Designing a minibinder for a MobA/VirD2-like nuclease domain

A tryptophan, the last residue of the target chain, marks one end of a largely helical site where leucines and aromatic rings lie among charged side chains. The target is a MobA/VirD2-like nuclease domain-containing protein from Lachnospiraceae, and the binder is a 65-residue miniprotein. Every structure and effect described here is computed, and no binding has been measured.

Target sequence: MERVVIRIPDGTYENYNAVDNVIAYILRLDNIRLVGGYGIILTNAKDIIRQFYKVKYYYGKTDGKQIRHYIFSVEKTLYFSPWQVKELGYLLGLYFGNEHQVVFAVHDDSRHLHIHMGINTVAYTNGAYRAYWEIEGLRAYAEKCVDLLTDRVWFGKEMNLGSLKVW

Starting binder sequence: MPFEIYFFPEPANLLRMALILYELLKEAKENGDESALEGFNGMTPKEAKQYFIMLLDMFFKRVRQ

Computed backbone of the complex, before any changes:
């Protein structure tokens, strides 16, 4: 069973204001301080929207899908805290963040913790356009990220107890 | 230039090293021996786990603003 469920919200991402709408939605939470990103300075929604457009205008690429929106839903059986979900957000975000601007926020809908992530379709490194990442590769990467975080906790406990039963 | 501020090669290298080490630790555990760790200069499993935690903590320190 997957420990992180990935979906793409229904919607139009080709509108001239798609960046505005998606980033405003990601950053809409009243009390959220669990925001991260790559290739941006974490200021506010309006300024982050401008930072996305700045890359698009610099490379002259304003057509097509404007932004990719992923939602990562974290299974409750992991018992991740909101801070651990933010750590997961940084790990997942790096899947894109070496080349593309990323903004994400941790959302709590009382049933699950979610990471909402927006990715500029124009790479800041070279202006390459990419509107989609294959879901199976992203799922495999997400499962590795969960393993890293869970085993980091486990290794820390083993060392504090002075016992490494396997090695 | 503004785009130079966006470029983060160091965090990606830290995470890549942590991932490589993690996979070697898994292999060593499954095989019950240290041969998988030879690529990290003969680290004991305890040393490799400590190094993995350090790399991952450094990664998070670098990516947080």
């Amino acid at each position: 069973m997957e420990r992180v469920v990935i979906r793409i919200p229904d919607g139009t991402y080709e509108n001239y204001n798609a960046v505005d709408n998606v980033i405003a939605y990601i950053l809409r939470l009243d009390n959220i301080r669990l925001v991260g990103g790559y290739g941006i300075i974490l200021t506010n929604a309006k300024d982050i929207i401008r930072q996305f457009y700045k890359v698009k205008y610099y490379y002259g690429k304003t057509d097509g899908k404007q932004i990719r929106h992923y939602i990562f839903s974290v299974e409750k059986t992991l018992y991740f805290s909101p801070w651990q979900v933010k750590e997961l957000g940084y790990l997942l975000g790096l899947y894109f963040g070496n080349e593309h601007q990323v903004v994400f926020a941790v959302h709590d809908d009382s049933r699950h913790l979610h990471i909402h992530m927006g990715i500029n379709t124009v790479a800041y490194t070279n202006g390459a356009y990419r509107a989609y990442w294959e879901i199976e590769g992203l799922r495999a990467y997400a499962e590795k990220c969960v393993d890293l975080l869970t085993d980091r906790v486990w290794f820390g406990k083993e060392m504090n107890l002075g016992s490494l039963k396997v090695w | 230039m503004p785009f130079e501020i966006y470029f983060f090669p160091e965090p990606a290298n830290l995470l890549r090293m942590a991932l490589i080490l993690y996979e070697l630790l898994k292999e060593a555990k499954e095989n019950g021996d240290e041969s998988a760790l030879e690529g990290f200069n003969g680290m004991t499993p305890k040393e490799a786990k400590q190094y993995f935690i350090m790399l991952l903590d450094m990664f998070f320190k670098r990516v947080r603003q």

The binder's first helix lays L15, L19 and Y22 along target L91, L94, L148 and D151. Its third helix presents F52, L56, F59 and F60 to the same stretch of surface, while D57 pairs with target R152. Each design alters the working design, the best so far, which is initially the starting sequence. Substituted residues always belong to the binder, and the residues they contact belong to the target.

The first design combines L19→I and Q50→I. L19 rests against target L148, and Q50 against M159. With these substitutions, the modelled complex seems far more loosely bound. No reliable pose emerges, so there are no new contacts to inspect. Isoleucine branches close to the backbone and may fit a helix less easily, but neither substitution can be singled out.

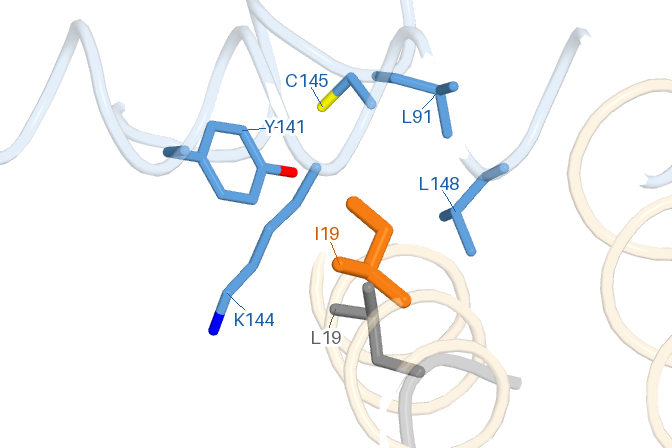
L19→I overlaid on the earlier pose near target L91, K144 and L148, with the old side chain gray, the new one orange and target residues blue. Each close-up shows one of several predicted models, with close polar atoms joined by dashes; a bond that most other predictions lack is treated as absent in the text.

The next design pairs Y6→W with S35→V. Y6, in the N-terminal loop, touches target I40, while S35 in the second helix has no lasting contact. This variant is predicted to lose much of its affinity, and its placement becomes uncertain. The larger ring may be hard to accommodate, or valine may disturb the second helix.

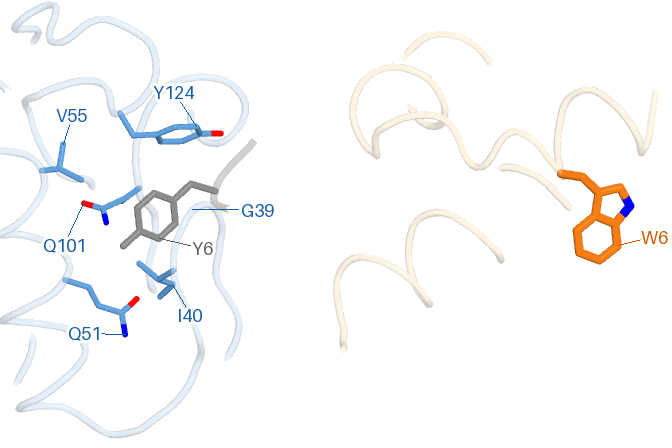
Y6→W overlaid on the earlier pose near target G39, I40 and Y124.

L19→I now appears with Y22→H and I53→V. L19 contacts target L148, Y22 lies against D147, L148 and D151 and hydrogen-bonds to D151, and I53 touches F155 and M159. The predicted verdict is an improved binder, and this becomes the working design. The pose shifts. I19 still meets L148, H22 preserves the tyrosine's contacts and hydrogen bond, and V53 rests on M159. Smaller side chains at 22 and 53 may let the helices settle better, though the three substitutions share the credit.

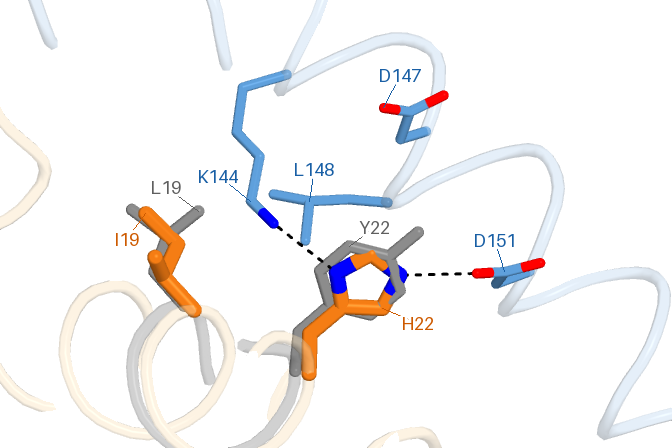
Y22→H and L19→I beside target K144, D147, L148 and D151.

Y6→T and A28→E follow. In the current pose Y6 has no steady partner, and A28 in the first helix touches target W167. Their predicted effect is to weaken binding. The pose moves again, with T6 hydrogen-bonding to the backbone of target G39 and I40 and touching I41. Binder I5 and P9 gain contacts with G39 and L94, but E28 leaves W167 and I19 leaves L148. The new loop contacts apparently do not repay what the first helix gives up.

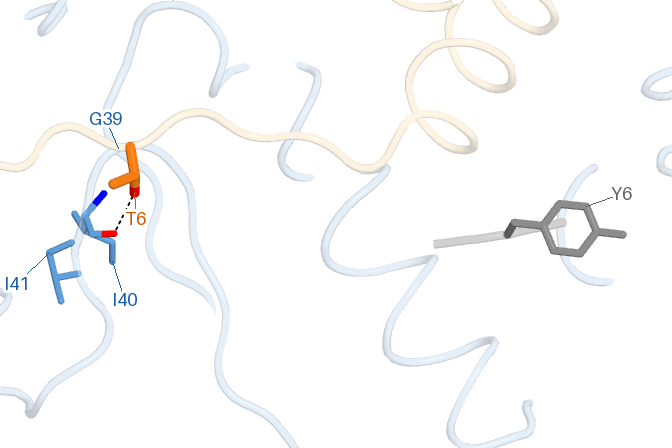
Y6→T beside target G39, I40 and I41, with the old binder overlaid on the new pose.

Another design couples A28→I with L56→M. A28 touches target W167, and L56, midway along the third helix, lies against L148 and R152. The modelled complex seems more tightly bound, and both substitutions enter the working design. I28 makes no steady contact, whereas M56 keeps the leucine's partners and also reaches L91. A long, flexible methionine plausibly fills the space between the target's leucines better, although it is not tested apart from I28.

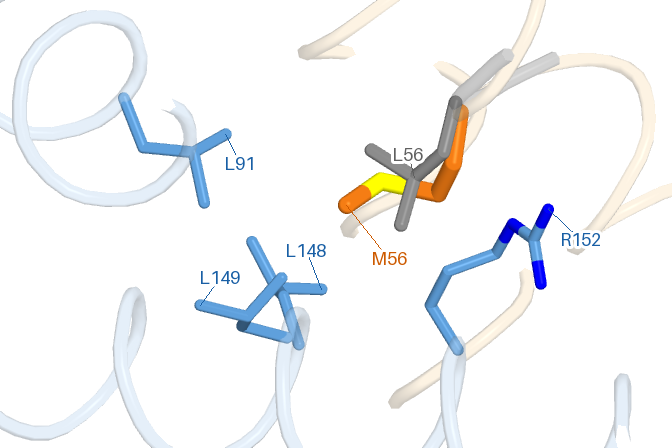
L56→M among target L91, L148, L149 and R152.

The following design carries Y6→R and K49→E. Y6 has no regular partner. K49 lies against target F155 and W167, forms a salt bridge with E158 and hydrogen-bonds to the backbone of K165. The variant is expected to lose affinity. R6 finds no partner, E49 touches only V153, and binder K46 and Q50 both let go of L164. The charge reversal is the likelier cause, since glutamate would repel E158 and cannot donate the hydrogen bond.

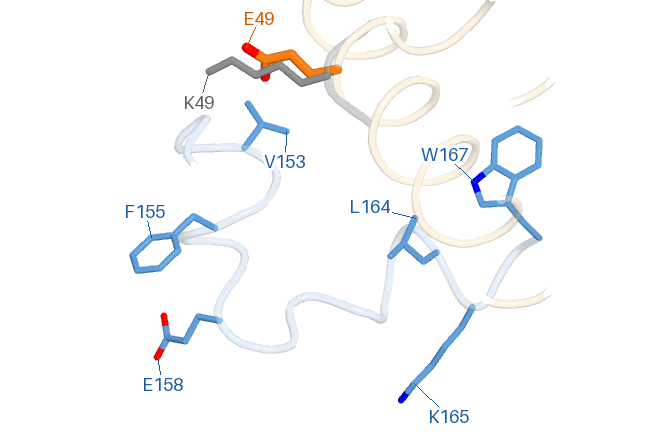
K49→E with target V153, F155, E158, K165 and W167.

Next come E23→D, A36→Y and Q50→I. E23 grazes target K144, A36 in the second helix has no steady contact, and Q50 touches M159 and L164. The computed verdict is a severely impaired binder, with no dependable pose. A tyrosine in place of a small alanine could crowd the binder's own fold, but this design alone cannot separate the three effects.

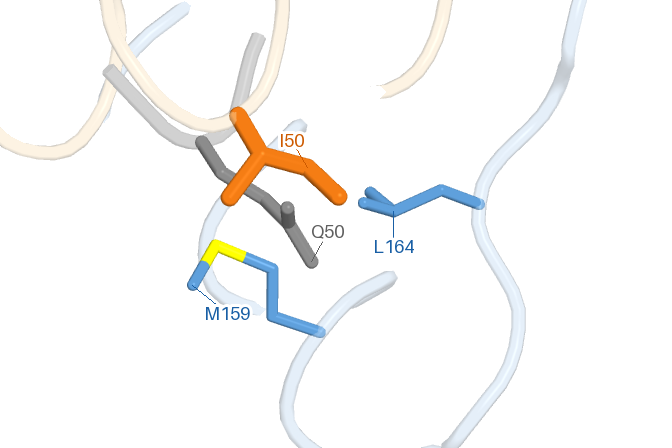
Q50→I overlaid on the earlier pose beside target M159 and L164.

I5→V, F59→Y and V63→I each add or remove very little. Loop residue I5 has no fixed partner, F59 sits against target Y90, L91 and L94, and V63 touches Y38 and Y90. Together they are predicted to weaken binding greatly, leaving the binder without a clear position. A hydroxyl at 59 may be costly to bury among leucines, and position 63 may lack room for an extra carbon.

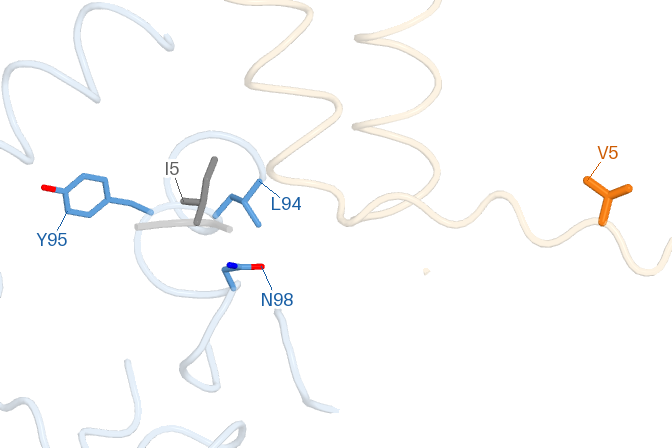
I5→V overlaid on the earlier pose near target L94, Y95 and N98.

E23→D and Q50→I return, this time with R64→S. E23 brushes target K144, Q50 contacts M159 and L164, and R64 forms a salt bridge with E87. The modelled complex seems about as tightly bound as before, and the working design stands. D23 forms a salt bridge with K144, I50 keeps the glutamine's partners, and S64 only skims Y90. One ion pair may be compensating for the loss of another. The result also casts suspicion on A36→Y in the earlier combination.

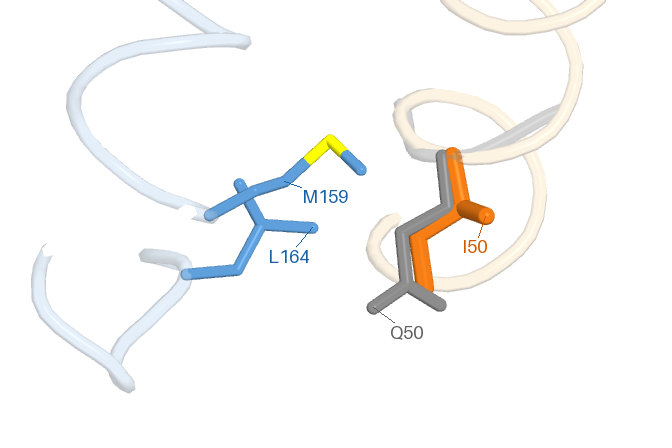
Q50→I beside target M159 and L164.

The next design has Q50→I and R64→S alone, replacing the residues that meet target M159 and L164 and pair with E87. It is predicted to lose much of its affinity, and no trustworthy pose remains. It differs from the preceding design only at position 23, so aspartate there makes the difference in this background, probably through its salt bridge with K144.

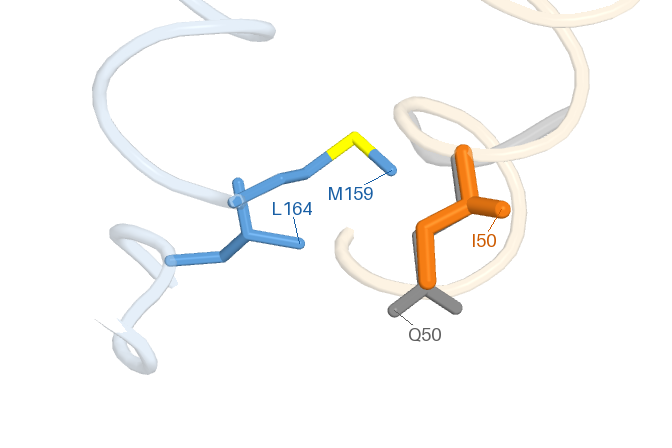
Q50→I overlaid on the earlier pose, with target M159 and L164.

E4→P and I5→K alter the N-terminal loop, where neither original residue holds a steady contact. The predicted verdict is a roughly equivalent binder, and neither is kept. P4 stays free of the target, K5 grazes I41, and binder Y6 gains a contact with G39. Such peripheral contacts appear to add little.

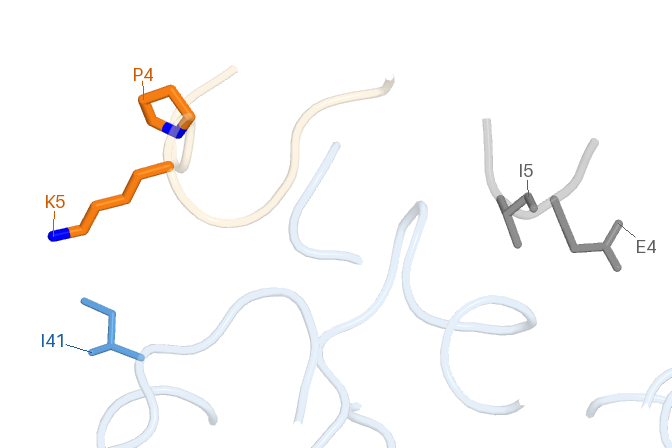
I5→K and E4→P near target I41, with the old binder overlaid on the new pose.

I5→L is then paired with D57→M. I5 has no lasting contact, while D57 forms the salt bridge with target R152. The computed effect is to weaken binding sharply, with no settled pose. Since position 5 accepts even lysine in the previous design, the likelier cause is that methionine cannot balance the arginine's charge.

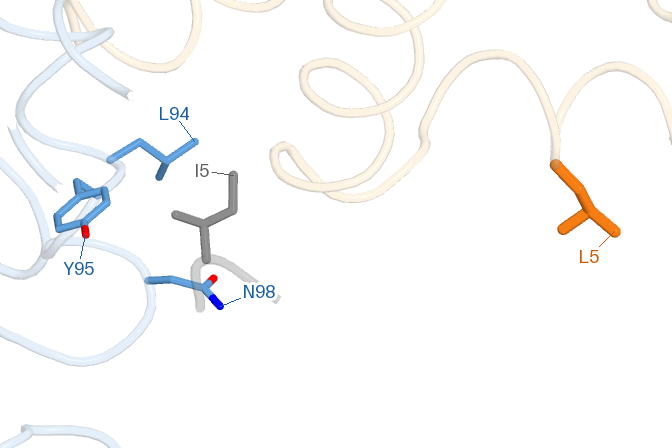
I5→L overlaid on the earlier pose near target L94, Y95 and N98.

E23→M and K46→Y each replace a charged residue. E23 lightly touches target K144, and K46 lies against L164. The modelled complex seems far more loosely bound, and its geometry is unreliable. Methionine removes a negative charge near K144, and tyrosine puts a rigid ring where a flexible chain lay. Either could be responsible.

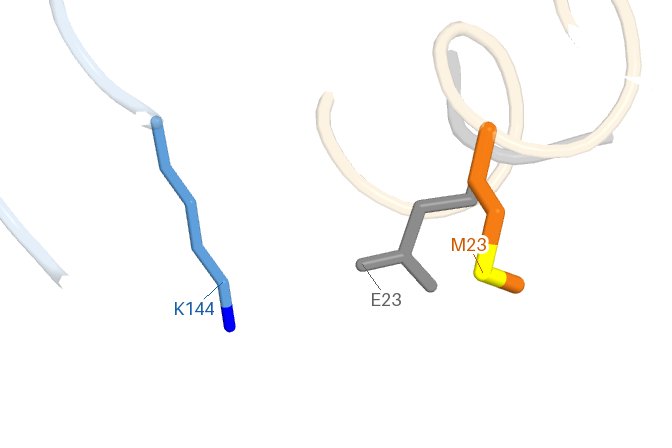
E23→M overlaid on the earlier pose beside target K144.

F8→W and I19→R both enlarge a side chain. F8 just reaches target N98, and I19 rests on L148. The variant is expected to suffer a large loss of affinity, and it cannot be placed with confidence. Arginine brings a positive charge to a hydrophobic contact close to K144, a plausible cause, although the tryptophan may contribute.

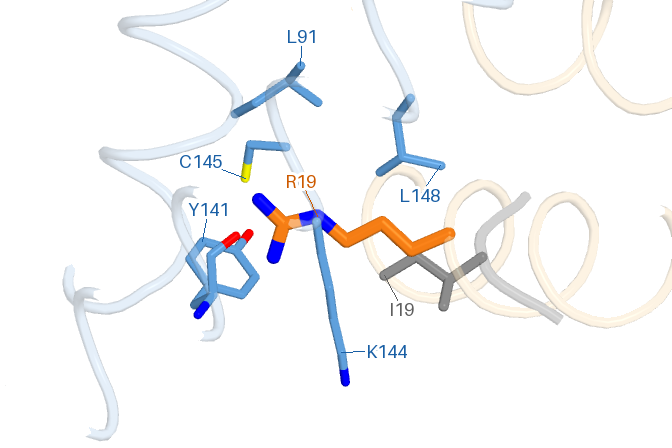
I19→R overlaid on the earlier pose near target L91, Y141, K144 and L148.

I20→E now joins E23→D and Q50→I. I20 has no steady target contact, E23 grazes K144, and Q50 touches M159 and L164. The predicted verdict is an essentially equivalent binder, so the working design is unchanged. E20 finds no partner, D23 again pairs with K144, and I50 keeps only M159. Isoleucine at 50 has so far been tolerated only alongside D23, and even then brings no net gain.

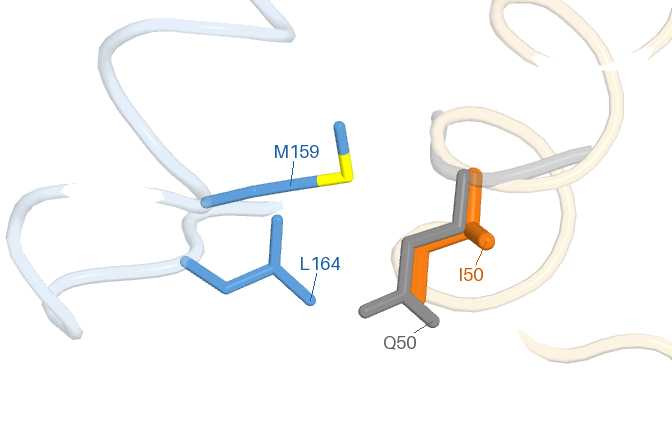
Q50→I near target M159 and L164.

D57→L and F59→P both fall in the third helix, where D57 pairs with target R152 and F59 covers Y90, L91 and L94. They are predicted to weaken binding severely, and no credible pose results. Leucine, like methionine, cannot form the salt bridge, while proline removes the aromatic ring and probably distorts the helix.

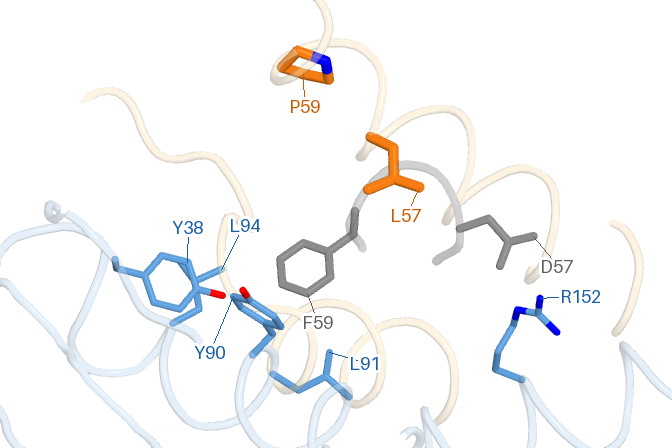
F59→P and D57→L overlaid on the earlier pose near target Y90, L91, L94 and R152.

Q50→G is combined with V53→D. Q50 touches target M159 and L164, and V53 now lies against R152, F155 and M159. The modelled complex seems much more loosely bound, with no well-defined pose. Glycine tends to destabilize a helix, and aspartate would put a charge against F155 and M159, a cost that nearby R152 may not offset.

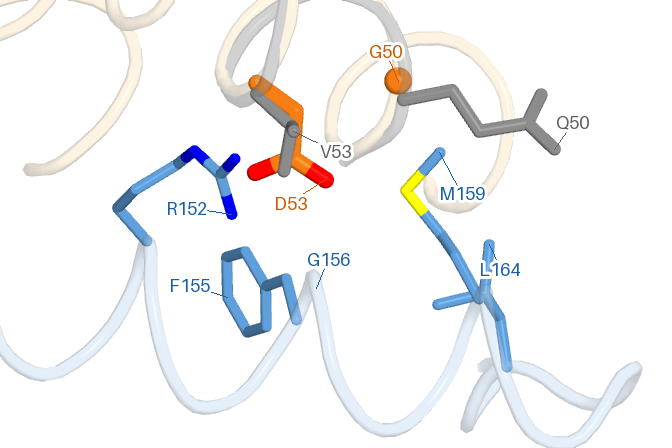
V53→D and Q50→G overlaid on the earlier pose near target R152, F155, M159 and L164.

A12→W and M56→Y introduce aromatic rings. A12 makes glancing contact with target L94 and N98, and M56 fits against L91, L148 and R152. The variant is predicted to lose a great deal of affinity, and its pose is unresolved. Either ring may be too bulky for its position and hold the surfaces apart.

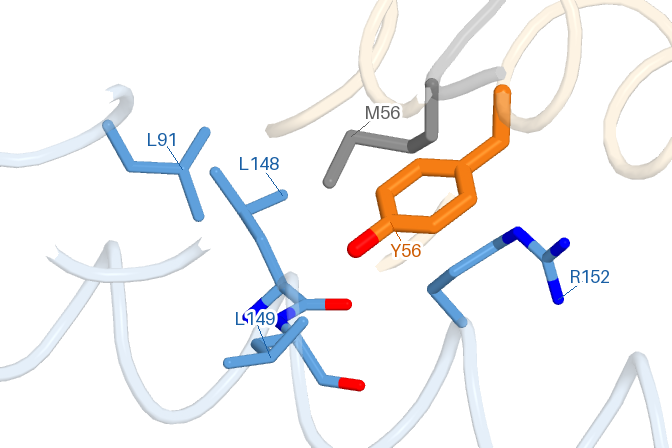
M56→Y overlaid on the earlier pose among target L91, L148, L149 and R152.

The best design overall therefore carries L19→I, Y22→H, A28→I, I53→V and L56→M. It is predicted to bind far better than the starting sequence, and its interface is modelled with confidence.

Final binder sequence: MPFEIYFFPEPANLLRMAIILHELLKEIKENGDESALEGFNGMTPKEAKQYFVMLMDMFFKRVRQ

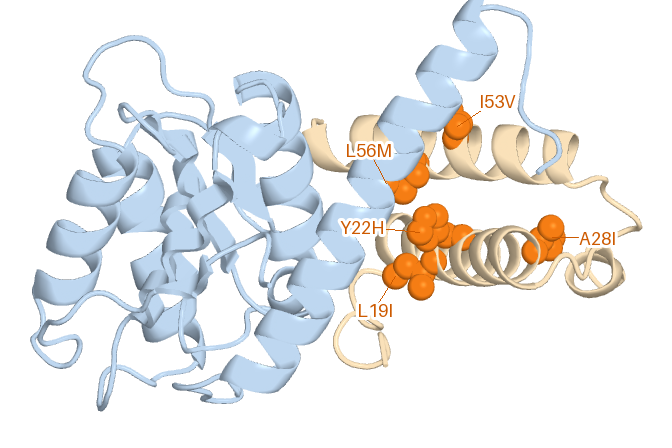
The final complex, with the target pale blue, the binder pale orange and the side chains that differ from the start as orange spheres.

For this target, the predictions favor a hydrophobic center built from two binder helices. L15, I19, F52, M56, F59 and F60 cover the patch formed by target L91, L94, L148 and L149, with V53 against F155 and M159 and V63 against Y38 and Y90. Modest nonpolar side chains suit 19 and 53, flexible methionine suits 56, and phenylalanine is best retained at 59. Binder L25, K29 and K49 meet W167 at the end of the site.

Around that center, the predictions favor polar partners matched to the target: histidine at 22 for D151, lysine at 49 for E158, aspartate at 57 for R152 and arginine at 64 for E87. Aspartate at 23 can pair with K144, though it is seen only to offset other changes. Designs fare poorly when they put charge at 19 or 53, add bulky rings at 12 and 56, reverse the charge at 49, remove it at 57, or place glycine or proline in the third helix, and extra loop contacts bring no predicted gain. Because the substitutions are made in groups, most of these preferences are inferences rather than isolated effects.